A minibinder against a DUF4391 domain-containing protein

The surface covered by this 66-residue minibinder combined nonpolar side chains with loops bearing acidic and other polar groups. It belonged to a DUF4391 domain-containing protein from Campylobacterota, and the sequence used may represent a single domain. All structures and binding effects described here were computed, and none was measured.

Target sequence: MQELINNLGLEASSKIDKKLFKKQFTENFSLSVADKKILTNDIESITLEYLLNKNTINIAPYTDAERDYSEIAFIKVEILSPNKLGQITSIVQNIPYPLIIFLACGTKLCINISPKRINKADSSKLVVQESHFSEWIDMQNHTKIEDAFLESLKAKHHPYTDLLAFFTSYLDKLIAFNASKYSGSLNPHANTKEILQNIQSVEAKITEAKSKIKKETSFSAKVNMNIELKKLSDKLNELKGSL

Starting binder: SIFLNRKERIDARKEIENYLKENGITKEFIDLSLDEKIKVLKSVAEKLKGGDESYFKVLKMHFIGQ

Computed backbone of the complex, before any changes:
Amino acid sequence: MQELINNLGLEASSKIDKKLFKKQFTENFSLSVADKKILTNDIESITLEYLLNKNTINIAPYTDAERDYSEIAFIKVEILSPNKLGQITSIVQNIPYPLIIFLACGTKLCINISPKRINKADSSKLVVQESHFSEWIDMQNHTKIEDAFLESLKAKHHPYTDLLAFFTSYLDKLIAFNASKYSGSLNPHANTKEILQNIQSVEAKITEAKSKIKKETSFSAKVNMNIELKKLSDKLNELKGSL
Amino acid sequence: SIFLNRKERIDARKEIENYLKENGITKEFIDLSLDEKIKVLKSVAEKLKGGDESYFKVLKMHFIGQ
Repeated sequence: MQELINNLGLEASSKIDKKLFKKQFTENFSLSVADKKILTNDIESITLEYLLNKNTINIAPYTDAERDYSEIAFIKVEILSPNKLGQITSIVQNIPYPLIIFLACGTKLCINISPKRINKADSSKLVVQESHFSEWIDMQNHTKIEDAFLESLKAKHHPYTDLLAFFTSYLDKLIAFNASKYSGSLNPHANTKEILQNIQSVEAKITEAKSKIKKETSFSAKVNMNIELKKLSDKLNELKGSL
Repeated sequence: SIFLNRKERIDARKEIENYLKENGITKEFIDLSLDEKIKVLKSVAEKLKGGDESYFKVLKMHFIGQ
């Protein structure tokens, strides 16, 4: 894990390597009681690995009316269990920059990349637009596709046009990796993100339908539910085929 | 605070620019020597946060990479 992060090929001047203490989160961000428990019980450590801005790397900042990509941070988070991945990530996303987050659980890696916009109600803050998690990678035993994805995280593979383009390129690689589970390759097209989102939505509906069928006692209701489950399964196969 | 929010970044950049103008410095901040950069950031910390050492540390991280 740390070797991957150390070998990203980012400018040495951007390397911070600063451990963030949990009290710094509680003192600087409005955390719920539940968030404070997660911070204490489920997060081993949080490290600011790199801070990218016009003074630390030769990539221009990007700012417009809706987006502020003047800074990007690379964060390492060591977690004790994958069970609260979403809640853990939400706490870390309080950091007021767009983030590339490396989540380590034992020998496994998950990456979170979430675009942010300027908060319309409070322009001093950024808010997550979309949250994207990679599939988990076992760093001790990974496939050829996983190797190619990990190589694609090196900075040299991304545009130095501006920080929005740089960040978006990392997100595109993560989406391509997640889609490769169905397509068998790292060859995304213009619709890959939308199709993958639709796959995830249909998979959730299938899981819910299976749970309802399991609880249903009416034979005729079960027949109708199985017809709808078949329709969902057929839609899922169509979506996977279009990747 | 160990981070600058968006407003804090804007305010700090404005004060850096004001310092350069007030002192007749025509170089960009990034082109200043390390000692000059530290001097500018100390002045910014004085004006914005009364010389708060924690704030000064955050300024150094963002504008110098320390």

The binder faced the target mainly through its N-terminal loop and its first and third helices. Each variant was made from, and compared with, the best design so far, called the parent sequence.

The predicted effect of p.His62Lys on binding was strongly negative. In the third helix, the histidine had rested against target Leu51, Glu71 and Tyr97, hydrogen bonding to the last two and, through its backbone, to Asn53. With lysine the binder could not be placed reliably, suggesting that a flexible cation was no substitute for the ring in this arrangement.

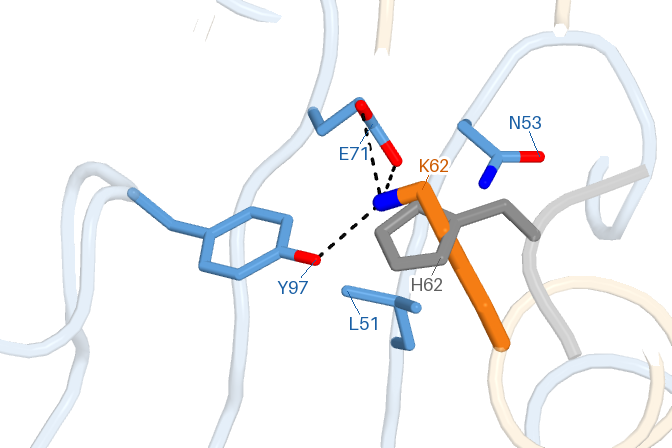
The p.His62Lys change, with the old side chain gray, the new one orange, and target Leu51, Asn53, Glu71 and Tyr97 blue. In every panel, a dashed line is a polar contact in that particular model; the text goes by what most predictions agree on, which may be fewer bonds.

In the N-terminal loop, p.Phe3Ile left predicted binding neither tighter nor looser and was not retained. Isoleucine preserved the contacts with target Leu20, Ile95, Pro96 and Tyr97, losing only Phe29. This nonpolar patch apparently did not require an aromatic ring.

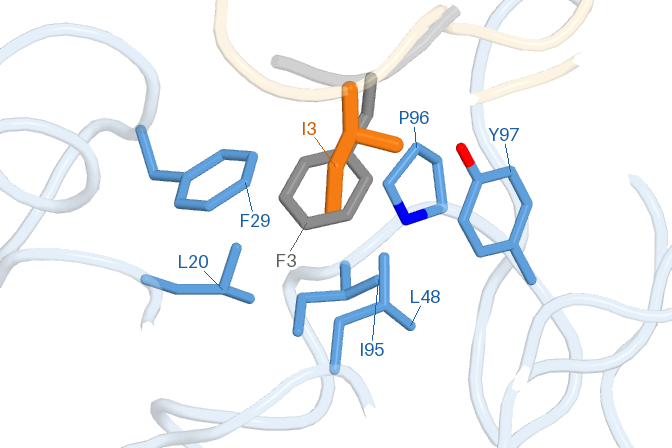
The p.Phe3Ile change among target Leu20, Phe29, Ile95, Pro96 and Tyr97.

The pair p.Ile16Gln/p.Phe63Asn was a predicted winner and became the parent sequence. In the binder's first helix, Ile16 had lacked a steady partner, whereas glutamine hydrogen bonded to target Asn55. In the third helix, Phe63 had only grazed Asn55, whereas asparagine bonded to the backbone of target Ala12. The binder also shifted: its Ile2 gained target Leu48, Ile95 and Tyr97, while its Phe3 left Ile95, Pro96 and Tyr97. Neither change could be credited alone.

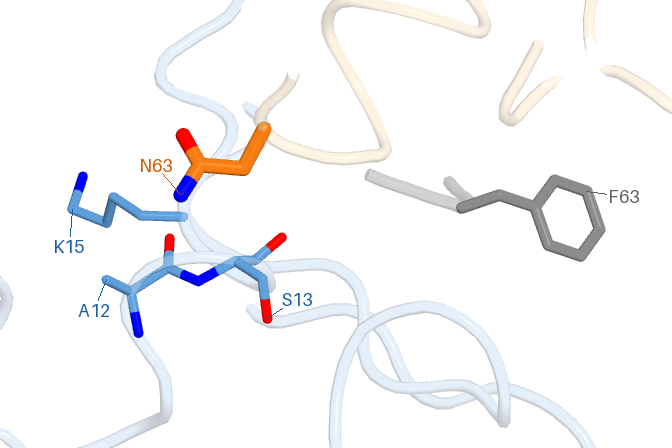
The p.Phe63Asn change near target Ala12, Ser13 and Lys15, with the old binder superimposed on the new pose.

The change p.Lys60Glu was computed to be unfavorable. Neither residue at this third-helix position made steady contact with the target, although binder Ile30 lost its contact with target Asn55. The contacts did not reveal how the charge reversal acted.

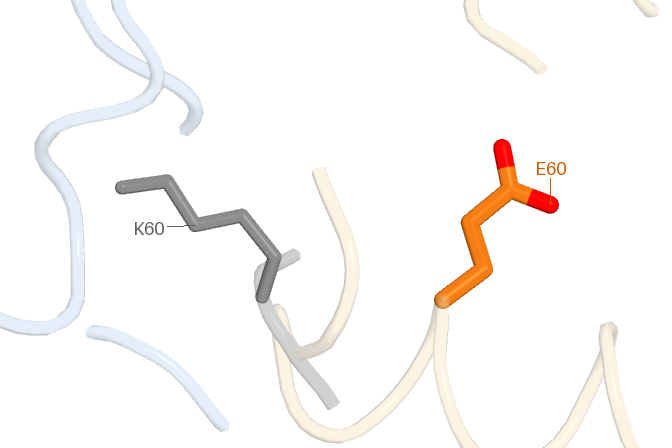
The p.Lys60Glu change, with the old binder superimposed on the new pose and no target residue close enough to draw.

The verdict on p.Gln16Gly was a severely impaired binder in the model. Glycine removed the amide that had bonded to target Asn55, and no dependable pose emerged. Both the lost bond and glycine's tendency to destabilize helices may have contributed.

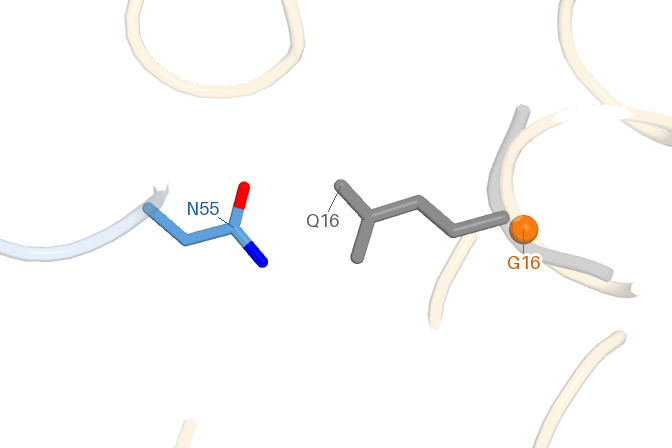
The p.Gln16Gly change beside target Asn55.

With p.Met61Tyr/p.His62Gln, binding was expected to be poorer. In the parent sequence, Met61 had brushed target Ile16 and Leu48, and His62 had skimmed target Ser13, Ile16, Asn53 and Thr56. Neither replacement held a steady contact. Binder Glu17 gained a salt bridge to target Lys54, while binder Ile30 lost target Ile57. The cost could not be assigned to either change.

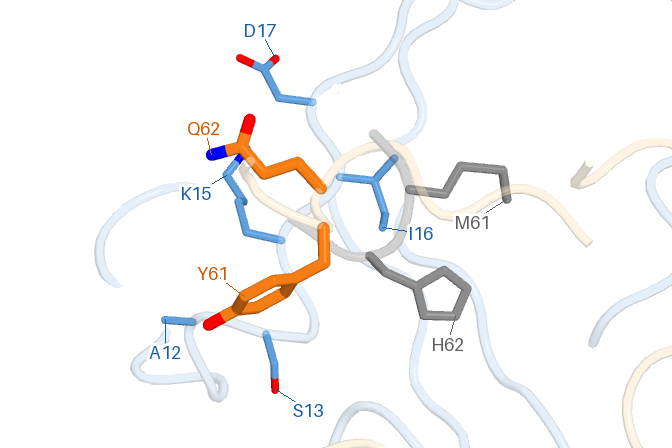
The p.Met61Tyr/p.His62Gln pair near target Ser13, Lys15 and Ile16, with the old binder superimposed on the new pose.

The modelled effect of p.His62Asn was neutral, and histidine stayed. Asparagine kept glancing contacts with target Ser13 and Thr56 but lost those with Ile16 and Asn53. The histidine had already left its original hydrogen bonds in this pose, which may explain why a small neutral replacement was tolerated here although lysine had been costly earlier.

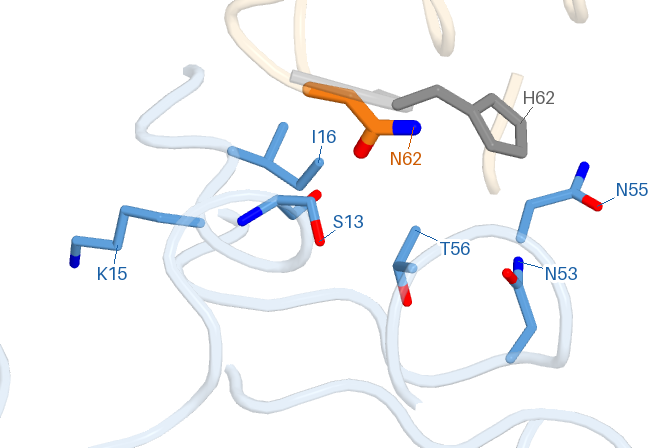
The p.His62Asn change near target Ser13, Ile16, Asn53 and Thr56.

The change p.Ile2Trp was predicted to make a looser binder. Isoleucine had nestled among target Leu20, Leu48, Ile95 and Tyr97, but tryptophan found no lasting contact. The binder moved, and its Phe3 exchanged target Gln24, Phe25 and Asn28 for Leu48, Ile95 and a backbone hydrogen bond to Tyr97. The indole was probably too bulky for the space isoleucine had occupied.

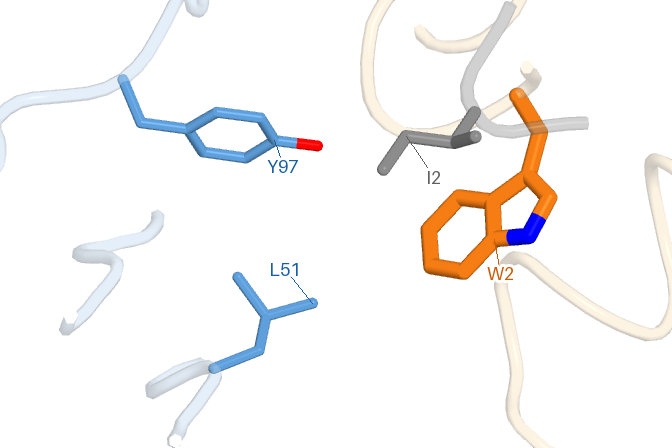
The p.Ile2Trp change near target Leu51 and Tyr97, with the old binder superimposed on the new pose.

The pair p.Asn5Asp/p.Ile30Glu was a predicted loser by a wide margin. Both positions lay in binder loops, Asn5 against target Ser124 and Ile30 along target Asn55, Thr56, Ile57 and Asn58. The variant had no trustworthy pose. Carboxylates are costly to withdraw from water, which may have mattered at either site.

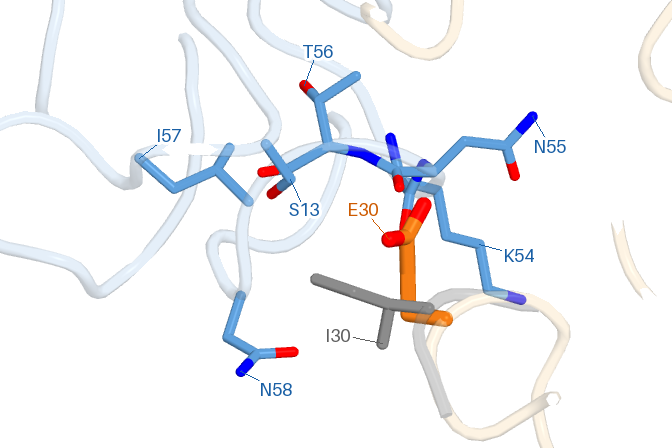
The p.Ile30Glu change beside target Asn55, Thr56, Ile57 and Asn58, with the variant superimposed on the earlier pose.

The single change p.Asn5Tyr was computed to be highly unfavorable. Asparagine had leaned on target Ser124, and with tyrosine the binder's placement became uncertain. A large ring may not have fitted so near that target loop.

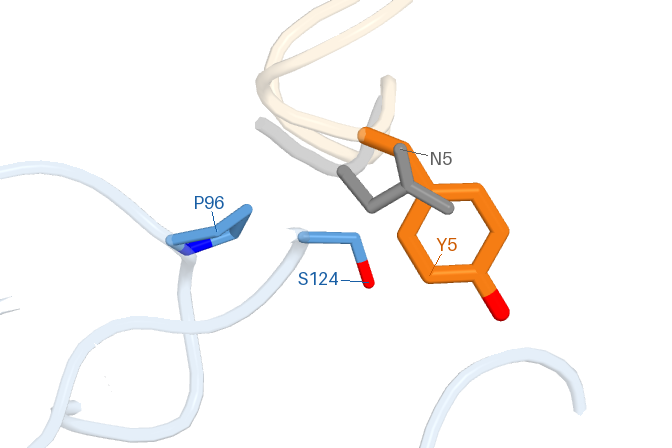
The p.Asn5Tyr change near target Pro96 and Ser124.

For p.Phe29Val, the modelled verdict was an impaired binder. This loop position touched target Asn55 both before and after, so no lost partner explained the result. The smaller valine may have covered less surface or supported the binder's loop less well.

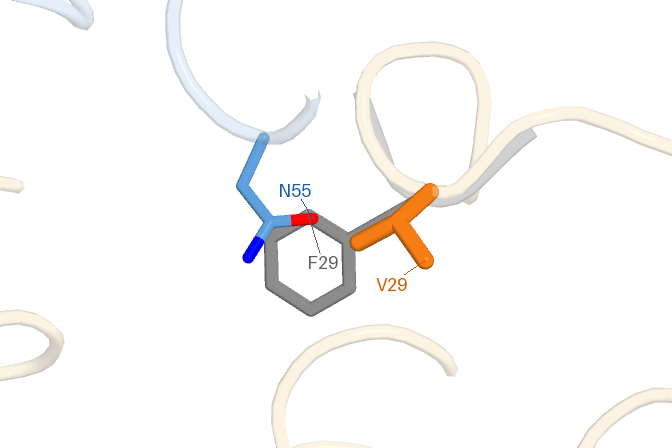
The p.Phe29Val change beside target Asn55.

With p.Gln16His, binding was expected to be much poorer. The hydrogen bond to target Asn55 disappeared and histidine found no steady partner, although binder Glu17 gained a salt bridge to target Lys54. Taken with the glycine variant, this suggested a need for the reach and geometry of glutamine's amide.

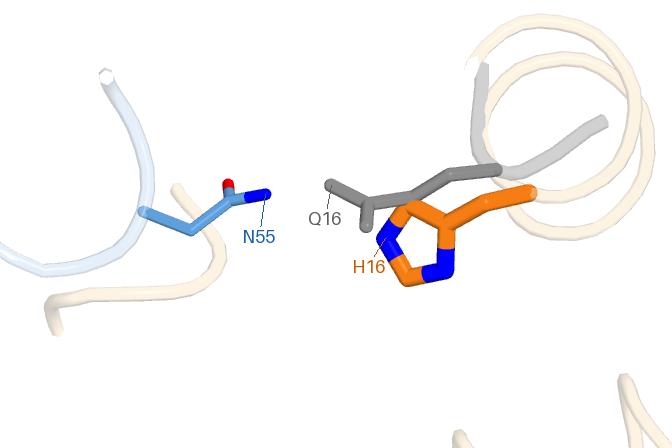
The p.Gln16His change beside target Asn55.

The predicted effect of p.Lys60Leu was strongly positive, and this variant became the parent sequence. Leucine, like lysine, had no steady target contact, but the binder settled differently. Its Ser1 gained a hydrogen bond to target Asn28, its Phe3 regained Ile95 and Pro96, and its Ile2 left Leu48, Ile95 and Tyr97. Since glutamate had been unfavorable here, the benefit may have come from a nonpolar, helix-favoring residue steadying the binder itself.

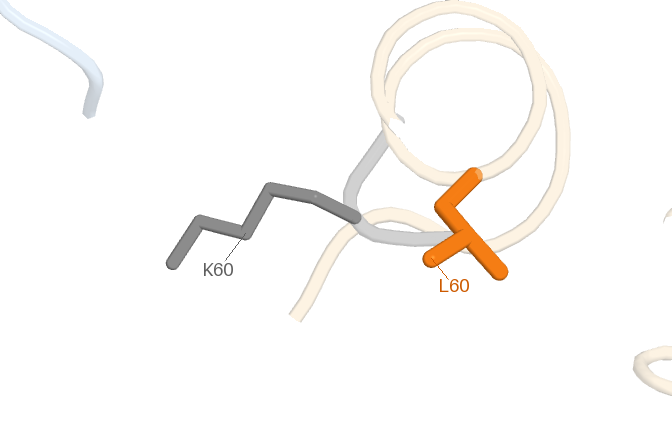
The p.Lys60Leu change, with the old binder superimposed on the new pose and no target residue close enough to draw.

The pair p.Met61Val/p.Gly65Tyr made a far looser binder in the prediction. Methionine had spanned target Ile16, Lys18 and Leu48, whereas valine reached only Lys18. In the C-terminal loop, glycine had grazed target Ser13, Lys15 and Ile16, while tyrosine lay against Ala12, Ser13 and Lys15. Binder Leu4 lost its backbone hydrogen bond to target Tyr97, and binder Glu17 its salt bridge to Lys54. Either shorter reach or added bulk could have been responsible.

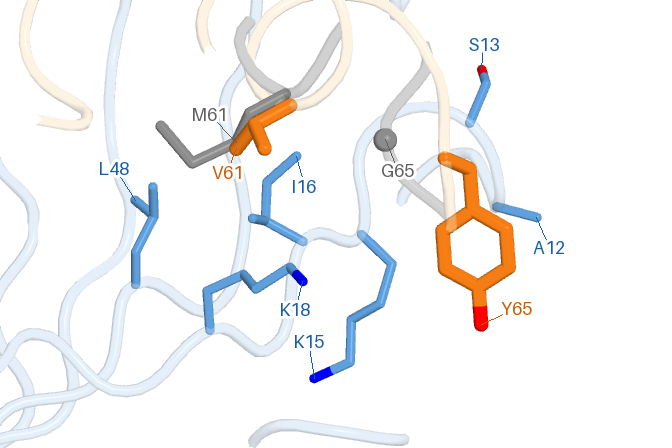
The p.Met61Val/p.Gly65Tyr pair near target Ala12, Ser13, Lys15, Ile16, Lys18 and Leu48.

The reversion p.Asn63Phe was a heavy loser for predicted binding. Asparagine had by then been hydrogen bonding to target Asn55, which phenylalanine could only lie against. Binder Gln16 also lost its bond to Asn55, Ser1 its bond to target Asn28, and Ile30 its contact with target Thr56. New hydrogen bonds from binder His62 to target Glu71, and from the binder's Gln66 backbone to target Lys18, did not compensate. Asn55 appeared to prefer amide partners.

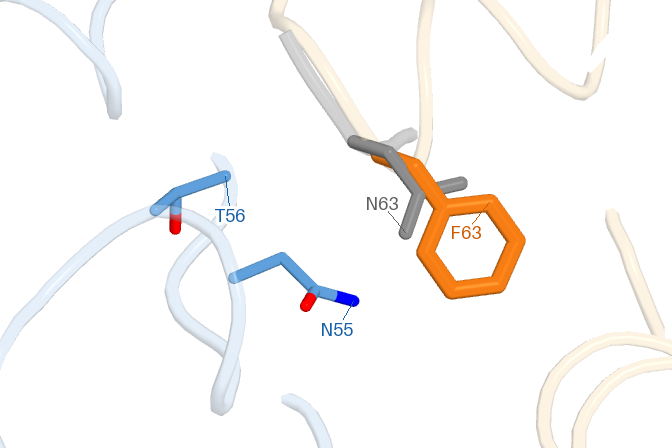
The p.Asn63Phe change beside target Asn55 and Thr56.

The change p.Arg13Tyr was computed to be favorable and was carried forward. In the first helix, arginine had formed a salt bridge with target Glu71. Tyrosine hydrogen bonded to both Glu71 and Asn53 and rested against Lys54, although binder Met61 lost target Leu48. A ring tipped with a hydroxyl seemed to engage these loops more broadly than the ion pair had.

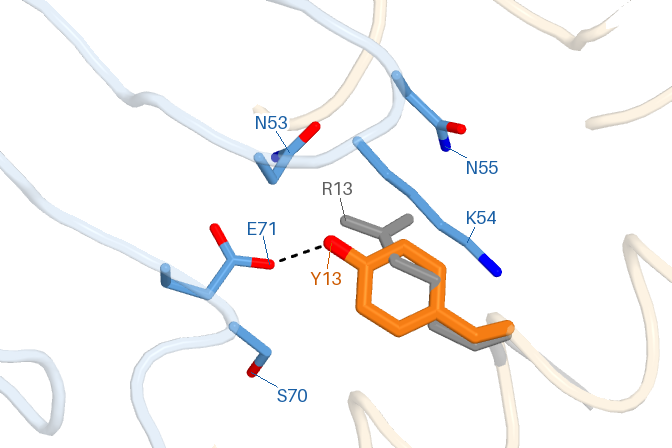
The p.Arg13Tyr change among target Asn53, Lys54 and Glu71.

The verdict on p.Arg9Asp was a greatly impaired binder in the model. This first-helix arginine had formed a salt bridge with target Asp68, contacted Glu71 and Tyr97, and hydrogen bonded to the Pro96 backbone. Aspartate lost all of these and placed a negative charge near Glu71, probably causing repulsion. The binder's N-terminal contacts also rearranged, with Leu4 taking over target Gln24 and Asn28 from Ile2 and Ser1.

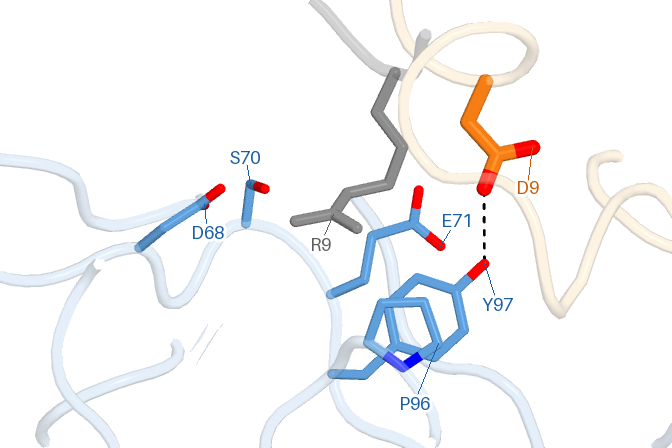
The p.Arg9Asp change among target Asp68, Glu71, Pro96 and Tyr97.

The best design overall carried p.Arg13Tyr/p.Ile16Gln/p.Lys60Leu/p.Phe63Asn. It was predicted to bind far better than the starting binder, and its interface was modelled with confidence.

Final binder: SIFLNRKERIDAYKEQENYLKENGITKEFIDLSLDEKIKVLKSVAEKLKGGDESYFKVLLMHNIGQ

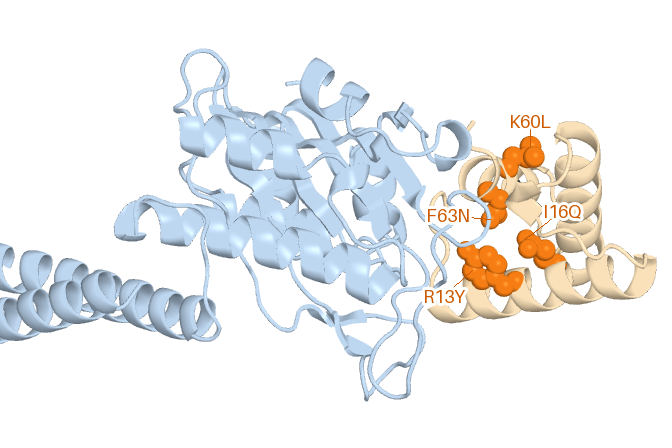
The final complex, with the target pale blue, the binder pale orange, and side chains that differ from the start as orange spheres.

The predictions favored a binder that matched each part of this surface in kind. The target's acidic Asp68 and Glu71 were met by binder Arg9, alongside the unvaried Arg6 at Asp68. The target loop from Asn53 to Asn58 suited neutral hydrogen-bonding side chains, namely binder Tyr13, Gln16 and Asn63, with Phe29 and Ile30 lying beside it. The nonpolar patch around target Leu20 and Ile95 accepted isoleucine at binder position 2 and either phenylalanine or isoleucine at position 3. In the third helix, leucine was favored at position 60 despite making no steady contact, while Met61 and His62 remained at the interface.

The predictions disfavored acidic residues at binder positions 9 and 60, large rings at positions 2, 5 and 63, glycine or histidine at 16, valine at 29 and lysine at 62. Asparagine was tolerated at 62, but was tried only in a pose where that position was lightly engaged.